Mutating a nanobody against a CZB domain-containing protein

The target, a CZB domain-containing protein from Rivihabitans pingtungensis: MTGTIGAVSDASFLEAARLEHVVLKLEVYKACLGVSDKHAHDLSDHHQCRLGQWYERGRGQQFFAGHPRYKAIERPHAAMHDSARQALLAREAGDAAGVEQALSRMEDASREVMQLLAELETSAHA

The starting nanobody, numbered sequentially along its chain: QVQLVESGGRLVQTGGSLRLSCAASGDLSNLLYMGWFRQAPGKEREFVAAIFSKRGIKYYADSVAGRFTISRDNAKNTVALQMNSLKPEDTAIYYCAAPISGSSGRFYRYWGQGTQVTVSS

Folding the sequences together gives this model.
């Protein structure tokens, strides 16, 4: 089933959402290096970021709720935010192996989210 | 325990290039990153560059981005800092750093003894 969206408006939003998550990852790496004061509680969860709000209550829910690529976003999106928080918790605990594991999960989840967003954006224009 | 030994610091002219090296030894399992900090006379030690061990992600301070390149030779457990387009403001003692895996709620860093870089006009 193909949903109709305001393609220019939704494409601009999806790009901003991608950039927000690139910034999230950069803040995690900066905190691991000790060049940022961010703690785990300073990071948004997946409900609070722009993508989460779009997905749960915004145009995403209104126009894409039945689309298979849309439904596939939630799990890796939640995993990305959860693993980012876990990396900072592990850093605060001095657990270097835990940080490494969480960063690996964060990057895997990030890759999946970015791929799904790109596929959804392409589908909306086709 | 980790030991870090810096080398390569010397006097160079403005606009010149220099390569620093840091050799790591000891228990290098769980080494999250290796990096460089520097301290100019009368100033606080500041971050320069780091490379994360498993993903190879590099991060640079804004003051050196585009001029310095960090790299790692895993076979030799060394990290290098290629410094190009040097300015007098880059004059400092350069310290190699790596985190301590500990339980204190904060990473503590192992430090080398430092290597002096002096950039003249």
């Amino acid at each position: 089933m193909t949903g109709t969206i305001g393609a220019v408006s939704d494409a601009s939003f999806l790009e901003a959402a991608r950039l927000e998550h690139v910034v999230l990852k950069l803040e995690v790496y900066k905190a691991c290096l000790g060049v940022s004061d961010k703690h785990a509680h300073d990071l948004s969860d997946h409900h609070q970021c722009r993508l989460g709000q779009w997905y749960e209550r915004g145009r995403g829910q209104q126009f894409f709720a039945g689309h298979p690529r849309y439904k596939a976003i939630e799990r890796p999106h939640a995993a990305m935010h959860d693993s980012a928080r876990q990396a900072l918790l592990a850093r605060e605990a001095g657990d270097a192996a835990g940080v490494e594991q969480a960063l690996s999960r964060m990057e895997d989840a990030s890759r999946e989210v970015m791929q799904l967003l790109a596929e959804l954006e392409t589908s909306a224009h086709a | 325990q980790v030991q870090l030994v810096e080398s390569g610091g010397r006097l160079v002219q403005t606009g010149g290039s220099l390569r620093l090296s840091c050799a790591a030894s000891g228990d290098l399992s769980n080494l999250l990153y290796m990096g460089w900090f520097r301290q100019a006379p009368g100033k606080e030690r500041e971050f320069v560059a780091a490379i994360f061990s498993k993903r190879g992600i590099k991060y640079y301070a804004d003051s050196v981005a585009g001029r310095f390149t960090i790299s790692r030779d895993n076979a030799k457990n060394t990290v290098a800092l290629q410094m190009n387009s040097l300015k007098p403001e880059d004059t400092a003692i350069y310290y190699c750093a790596a985190p301590i895996s500990g339980s204190s709620g904060r990473f503590y860093r192992y430090w080398g003894q430092g290597t002096q870089v002096t950039v003249s006009s």

Every structure and verdict here comes from computed predictions, not from measurements of binding.

Could Leu32Arg, in CDR1, cost the starting binder some of its predicted grip on the target?

Result: Yes, the modelled grip loosens. Leu32 rests against the target's Val99, whereas the arginine candidate has no reliable docked position. A long, charged side chain probably suits this hydrophobic contact poorly. The starting design remains the incumbent, the best so far.

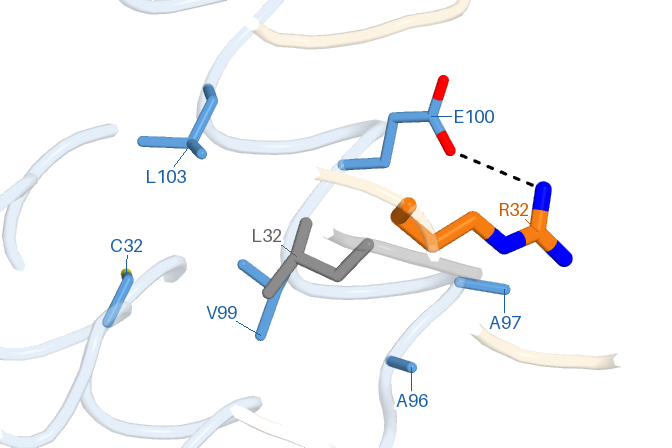
Leu32Arg near target Val99, Glu100 and Leu103, with the old side chain gray, the new one orange and target residues blue. Dashes in these pictures mark polar contacts in a single prediction; the description keeps to bonds found in a majority of the models.

Is Ala50Phe, in CDR2, predicted to bind better or worse than the incumbent?

Result: Worse. Ala50's methyl group sits against the target's Leu33, and with phenylalanine the complex cannot be modelled with confidence. The ring may be awkwardly large for this spot, so alanine stays.

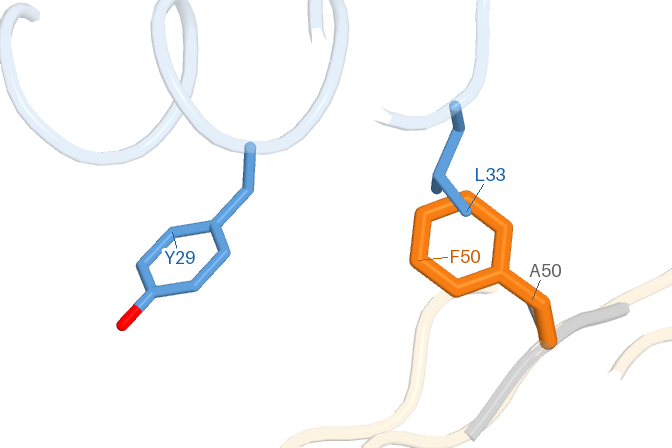
Ala50Phe, overlaid on the earlier pose, with target Tyr29 and Leu33.

Is Lys54Ile, in CDR2, deleterious to predicted binding?

Result: No, it is advantageous in the model. Lys54 lies against the target's Glu100 without forming a salt bridge. Isoleucine instead meets target Leu103 and Ser104, while binder Ser53 gains a hydrogen bond to Glu100. A compact hydrophobic side chain seems a better match for this helical surface. This candidate becomes the incumbent.

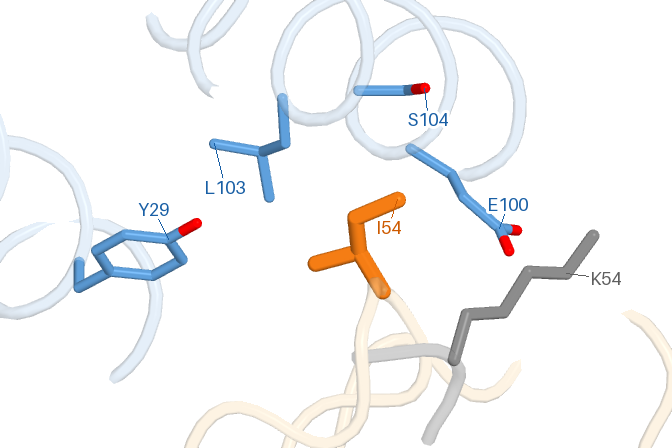
Lys54Ile with target Tyr29, Glu100, Leu103 and Ser104.

What verdict would you give Ala50Val/Gly105Pro, in CDR2 and CDR3?

Result: Strongly unfavourable; predicted binding falls sharply. Ala50 contacts the target's Leu33 and Gly105 grazes target Glu92, Ala93 and Gly94, but the candidate finds no dependable pose. Valine adds bulk and proline restricts the backbone, so either could be responsible. Both are discarded.

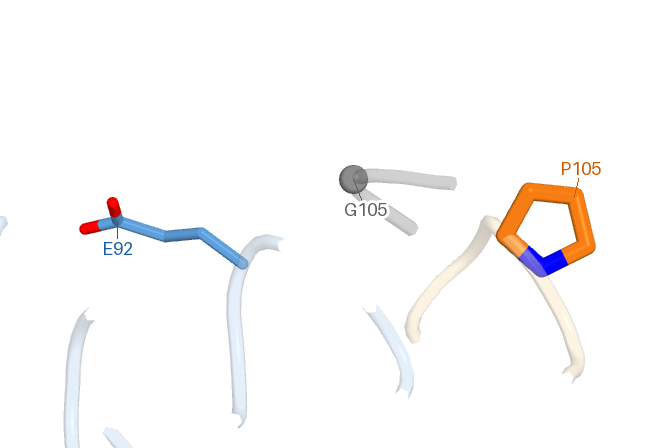
Gly105Pro, overlaid on the earlier pose, with target Glu92.

Could Tyr33Phe/Ile54Pro, in CDR1 and CDR2, weaken the modelled hold on the target?

Result: Yes, the predicted hold weakens. Phe33 keeps tyrosine's contact with target Leu33 and adds Tyr29 and Cys32, but Pro54 gives up Leu103 and Ser104 and only brushes Glu100. Binder Phe52 shifts from target Cys32 and Leu33 toward Leu103, and the Ser53 hydrogen bond disappears. These CDR2 losses may outweigh the gains, though neither mutation is tested alone. The incumbent stands.

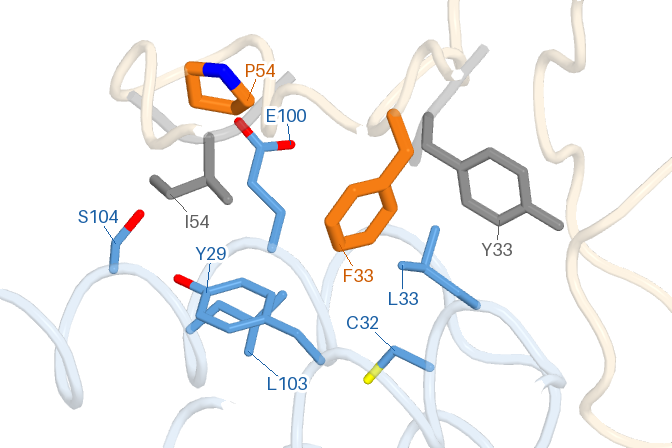
Tyr33Phe/Ile54Pro with target Tyr29, Cys32, Leu33, Glu100, Leu103 and Ser104.

Does Arg55Phe/Arg109Ala, in CDR2 and CDR3, leave predicted binding better or worse?

Result: Far worse. In the incumbent, Arg55 hydrogen-bonds to target Ser104 and forms a salt bridge with Asp108, despite the like-charged Arg111 nearby. Binder Arg109 hydrogen-bonds to the backbone of target Leu33. Neither new side chain can make those bonds, which may be why no convincing complex emerges. Both arginines stay.

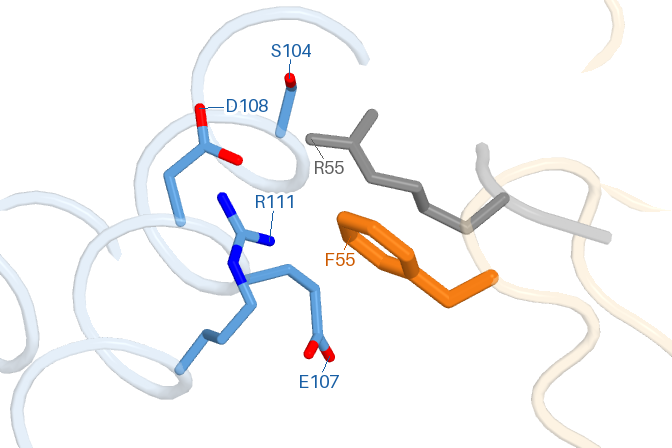
Arg55Phe with target Ser104, Glu107, Asp108 and Arg111.

Is Ala50Phe/Tyr59Phe, both in CDR2, expected to harm binding?

Result: Yes, it is predicted to be deleterious. Phe50 does reach the target's Leu33 here, but the binder's framework residue Phe47 loses that contact. Tyr59 lies against target Leu26, Lys30 and Leu33, whereas Phe59 meets Leu26 and Tyr29. Since Ala50Phe also does poorly alone, crowding around Leu33 is a plausible cause. The pair is dropped.

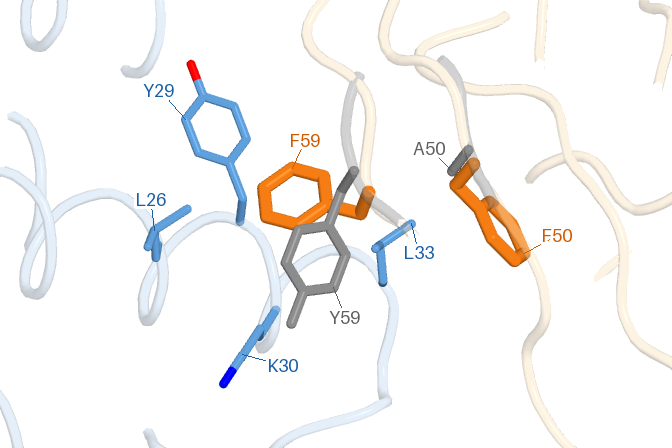
Ala50Phe/Tyr59Phe with target Leu26, Tyr29, Lys30 and Leu33.

How would you judge Tyr33Glu, in CDR1, for binding the target?

Result: Very unfavourable; computed binding drops steeply. Tyr33's ring lies on the target's Leu33, and with glutamate the binder's placement becomes uncertain. Trading an aromatic surface for a charge beside a leucine is probably costly. Tyrosine is retained.

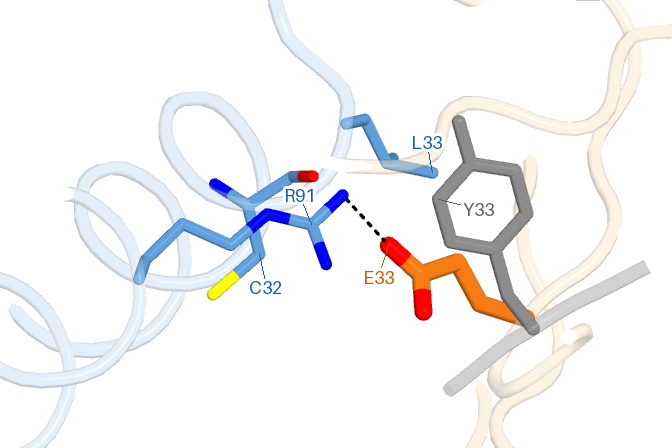
Tyr33Glu with target Cys32, Leu33 and Arg91.

Could Phe52Lys/Ile54Phe, both in CDR2, cost the binder some of its predicted grip?

Result: Yes, the modelled grip loosens greatly. Phe52 covers the target's Tyr29, Cys32 and Leu33, and Ile54 covers Leu103 and Ser104, but the candidate has no trustworthy pose. Lysine brings charge to a largely nonpolar patch, and phenylalanine may overfill position 54. The effects cannot be separated, and neither mutation is kept.

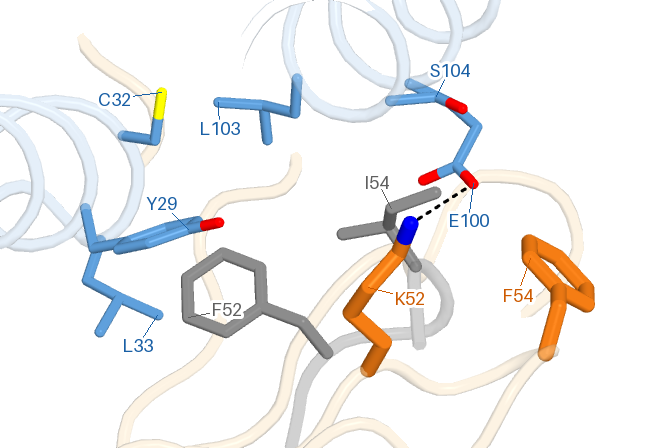
Phe52Lys/Ile54Phe with target Tyr29, Cys32, Leu33, Glu100, Leu103 and Ser104.

Tell me whether Pro99Glu/Ile100Leu, both in CDR3, gives better or worse predicted binding than the incumbent.

Result: Better. Pro99 has no consistent target contact, whereas Glu99 forms a salt bridge with the target's Arg91. Neither isoleucine nor leucine at binder position 100 touches the target steadily. Binder Asn30 gains contact with target Ala96, although Ser53 and Ser101 lose hydrogen bonds and Arg109 now sits near the like-charged Arg91. The salt bridge is the likeliest benefit, and both mutations carry forward.

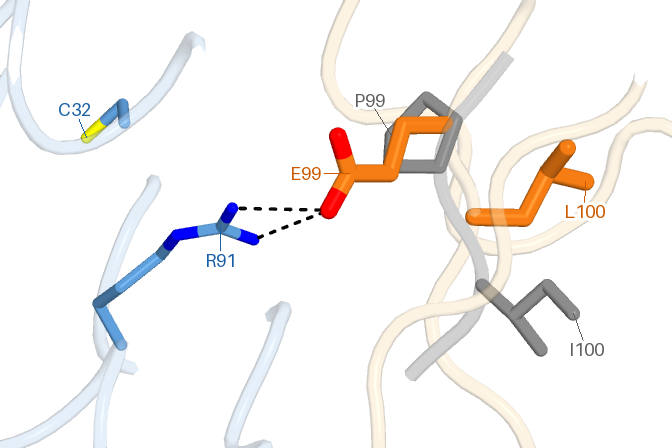
Pro99Glu/Ile100Leu with target Cys32 and Arg91.

Is Arg109Tyr, in CDR3, deleterious to modelled binding?

Result: Yes, the prediction is poorer. Tyrosine removes the like-charge pairing with the target's Arg91, which it only skims, but it also gives up the hydrogen bond to the backbone of target Leu33. Binder Arg55 loses its bond to target Ser104 too. Hydrogen bonding appears to be worth more here than relief from repulsion, and Arg109 stays.

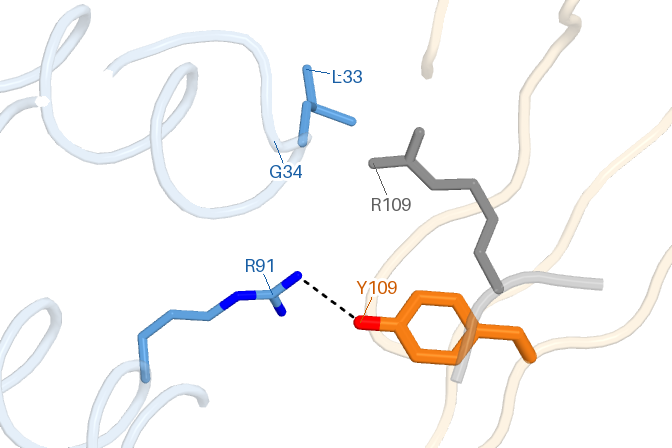
Arg109Tyr with target Leu33, Gly34 and Arg91.

What is your verdict on Glu99Gln, in CDR3?

Result: Unfavourable; predicted binding goes down. Glutamine is about the size of glutamate but uncharged. It loses the salt bridge to the target's Arg91 and hardly reaches Cys32, while binder Ser101 loses a hydrogen bond to the backbone of target Gly94. This single change suggests that the negative charge itself matters. The incumbent keeps Glu99.

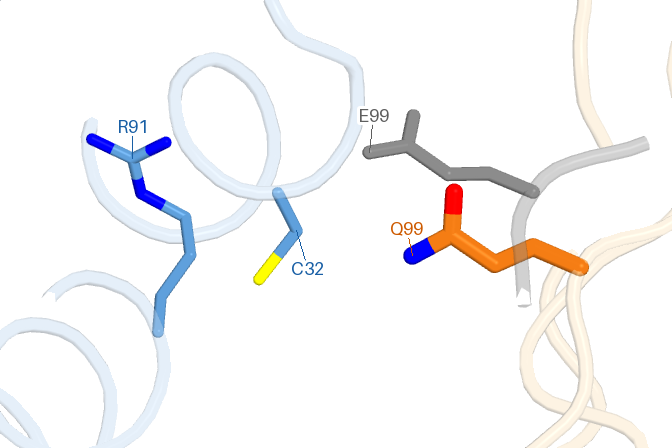
Glu99Gln with target Cys32 and Arg91.

Could Leu32Ile/Gly105Asp, in CDR1 and CDR3, loosen the binder's computed grip?

Result: Yes, by a large margin in the model. Ile32 fails to hold leucine's contact with target Val99. Where Gly105 lightly touches target Ala93 and Gly94, aspartate puts a negative charge near Asp95. Lost packing and repulsion could both contribute, and the pair is set aside.

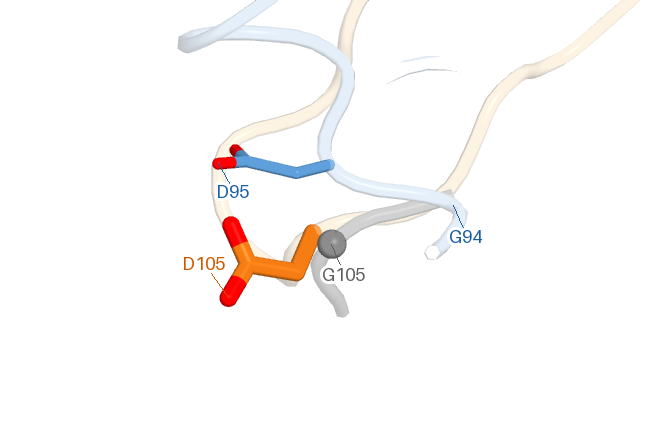
Gly105Asp with target Gly94 and Asp95, the old binder overlaid on the new pose.

Is the binder expected to do better or worse with Phe52Leu/Tyr59Phe, both in CDR2?

Result: Worse. Phe59 keeps tyrosine's contacts with target Leu26, Lys30 and Leu33. Leu52, however, retains only Leu33, giving up Tyr29 and Cys32, and binder Phe47 also slips off Leu33. The missing ring at position 52 is the likelier cause, though it is not isolated. The incumbent is unchanged.

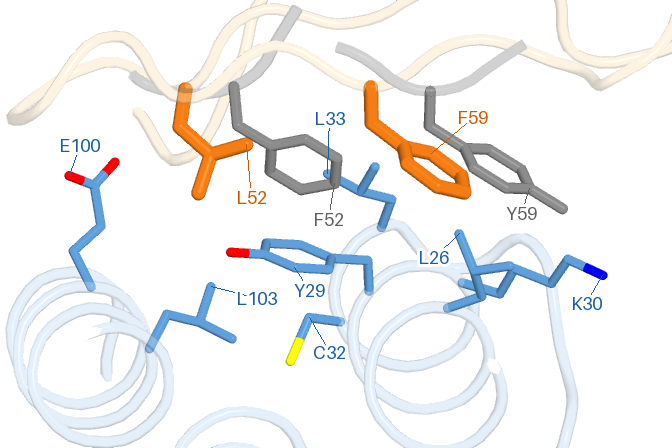
Phe52Leu/Tyr59Phe with target Leu26, Tyr29, Lys30, Cys32 and Leu33.

Is Ser101Arg, in CDR3, predicted to be deleterious?

Result: No, modelled binding improves. Ser101 touches the target's Ala96 and hydrogen-bonds to the Gly94 backbone. Arginine gives up that bond but stretches along Ala96 and Ala97 to form a salt bridge with Glu100, so both its length and its charge appear useful. Binder Ile54 gains target Tyr29 and Glu107, and Arg55 moves from Ser104 to Glu107. This candidate is the new incumbent.

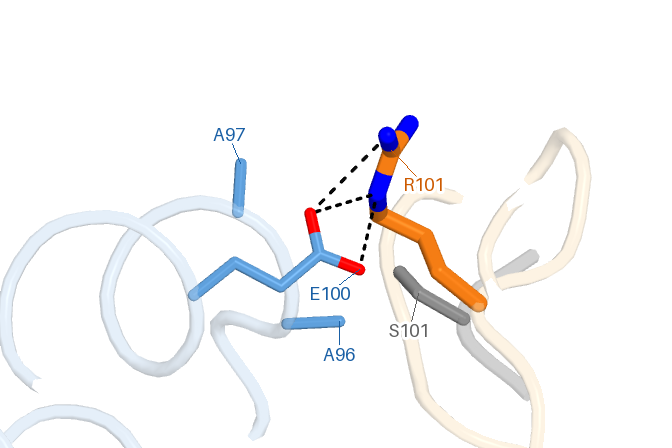
Ser101Arg with target Ala96, Ala97 and Glu100, the old binder overlaid on the new pose.

What verdict would you give Tyr59Val/Gly102Thr, in CDR2 and CDR3?

Result: Favourable; predicted binding goes up. Tyr59 contacts the target's Lys30 and Leu33 in the incumbent, whereas Val59 sits against Leu26 and Leu33. Binder position 102 has no steady contact before or after. Valine may nestle well between the leucines, or threonine may influence the loop's shape, but the contacts cannot settle which. Both join the incumbent.

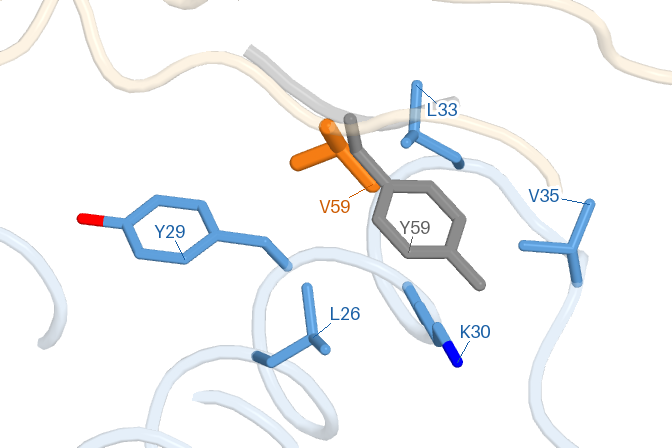
Tyr59Val with target Leu26, Tyr29, Lys30, Leu33 and Val35.

Could Arg55Lys, in CDR2, cost the binder some of its modelled grip?

Result: No, the predicted grip stays about as before. Lysine, like arginine, lies against the target's Glu107 and near the positive Arg111, although it no longer packs against the latter. Binder Arg106 gains a hydrogen bond to the backbone of target Ala93. Either long, basic side chain seems acceptable, and the incumbent keeps arginine.

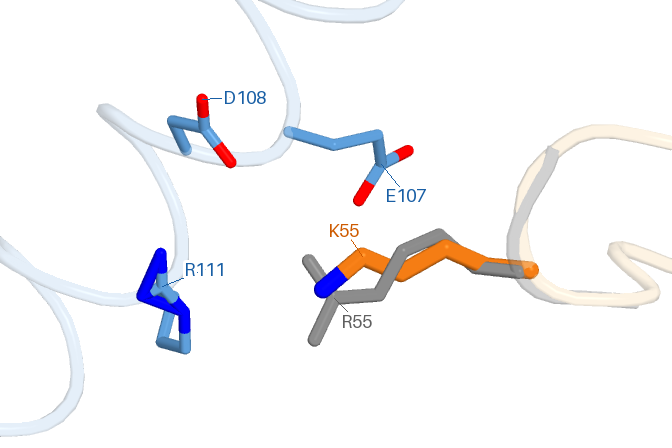
Arg55Lys with target Glu107, Asp108 and Arg111.

Does Arg55Leu/Glu99Gly, in CDR2 and CDR3, make predicted binding better or worse?

Result: Far worse. Leu55 leaves the target's Glu107 and Arg111 for Glu100, which it touches and hydrogen-bonds through its own backbone. Gly99 loses the salt bridge to target Arg91, and binder Ile54 and Val59 lose target Glu107 and Leu26, respectively. Given the Glu99Gln result, the missing bridge probably explains part of the decline. Neither mutation is adopted.

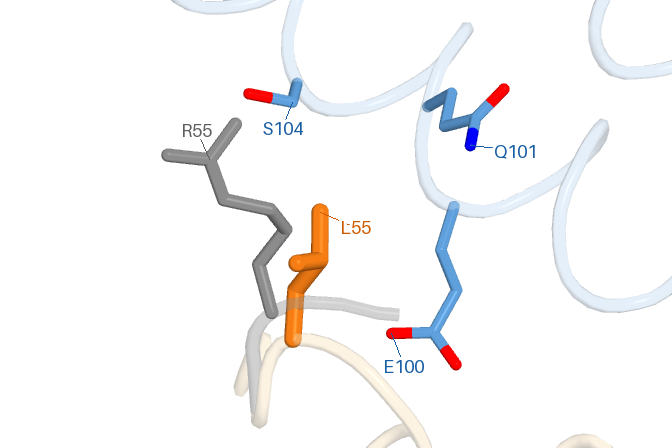
Arg55Leu with target Glu100, Gln101 and Ser104, the old binder overlaid on the new pose.

The best design overall carries Lys54Ile/Tyr59Val/Pro99Glu/Ile100Leu/Ser101Arg/Gly102Thr. It is predicted to bind far better than the starting nanobody, with a confidently modelled interface.

Its sequence: QVQLVESGGRLVQTGGSLRLSCAASGDLSNLLYMGWFRQAPGKEREFVAAIFSIRGIKVYADSVAGRFTISRDNAKNTVALQMNSLKPEDTAIYYCAAELRTSSGRFYRYWGQGTQVTVSS

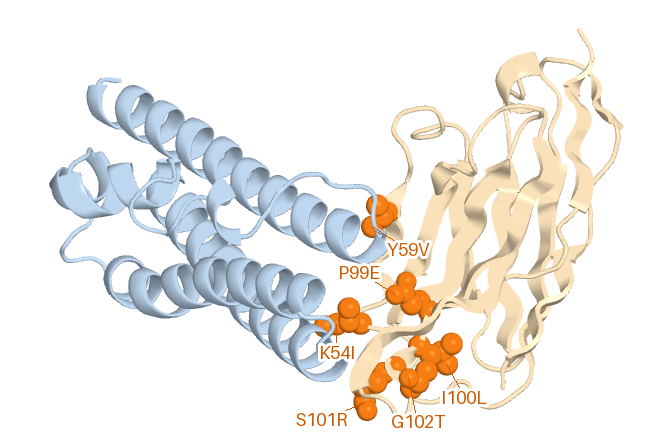
The whole final complex, with the target pale blue, the binder pale orange and side chains that differ from the start as orange spheres.

The predictions favour a hydrophobic cover over the target's Leu26, Tyr29, Cys32, Leu33 and Val35. The binder supplies it through aromatic rings at 33, 47 and 52, a small alanine at 50, and aliphatic Ile57 and Val59. Ile54 extends this cover to target Leu103, and Phe107 lies on target Ala96 and Val99.

Around that patch, the models favour matched charges: binder Glu99 for target Arg91, binder Arg101 for target Glu100, and arginine or lysine at 55 beside target Glu107. They also favour keeping Arg109 for its hydrogen bond to the target's Leu33 backbone.

They disfavour arginine at binder position 32, glutamate at 33, phenylalanine at 50 and loss of the charge at 99. Replacing Phe52, Ile54 or Gly105 also looks risky, although that evidence comes only from paired mutations.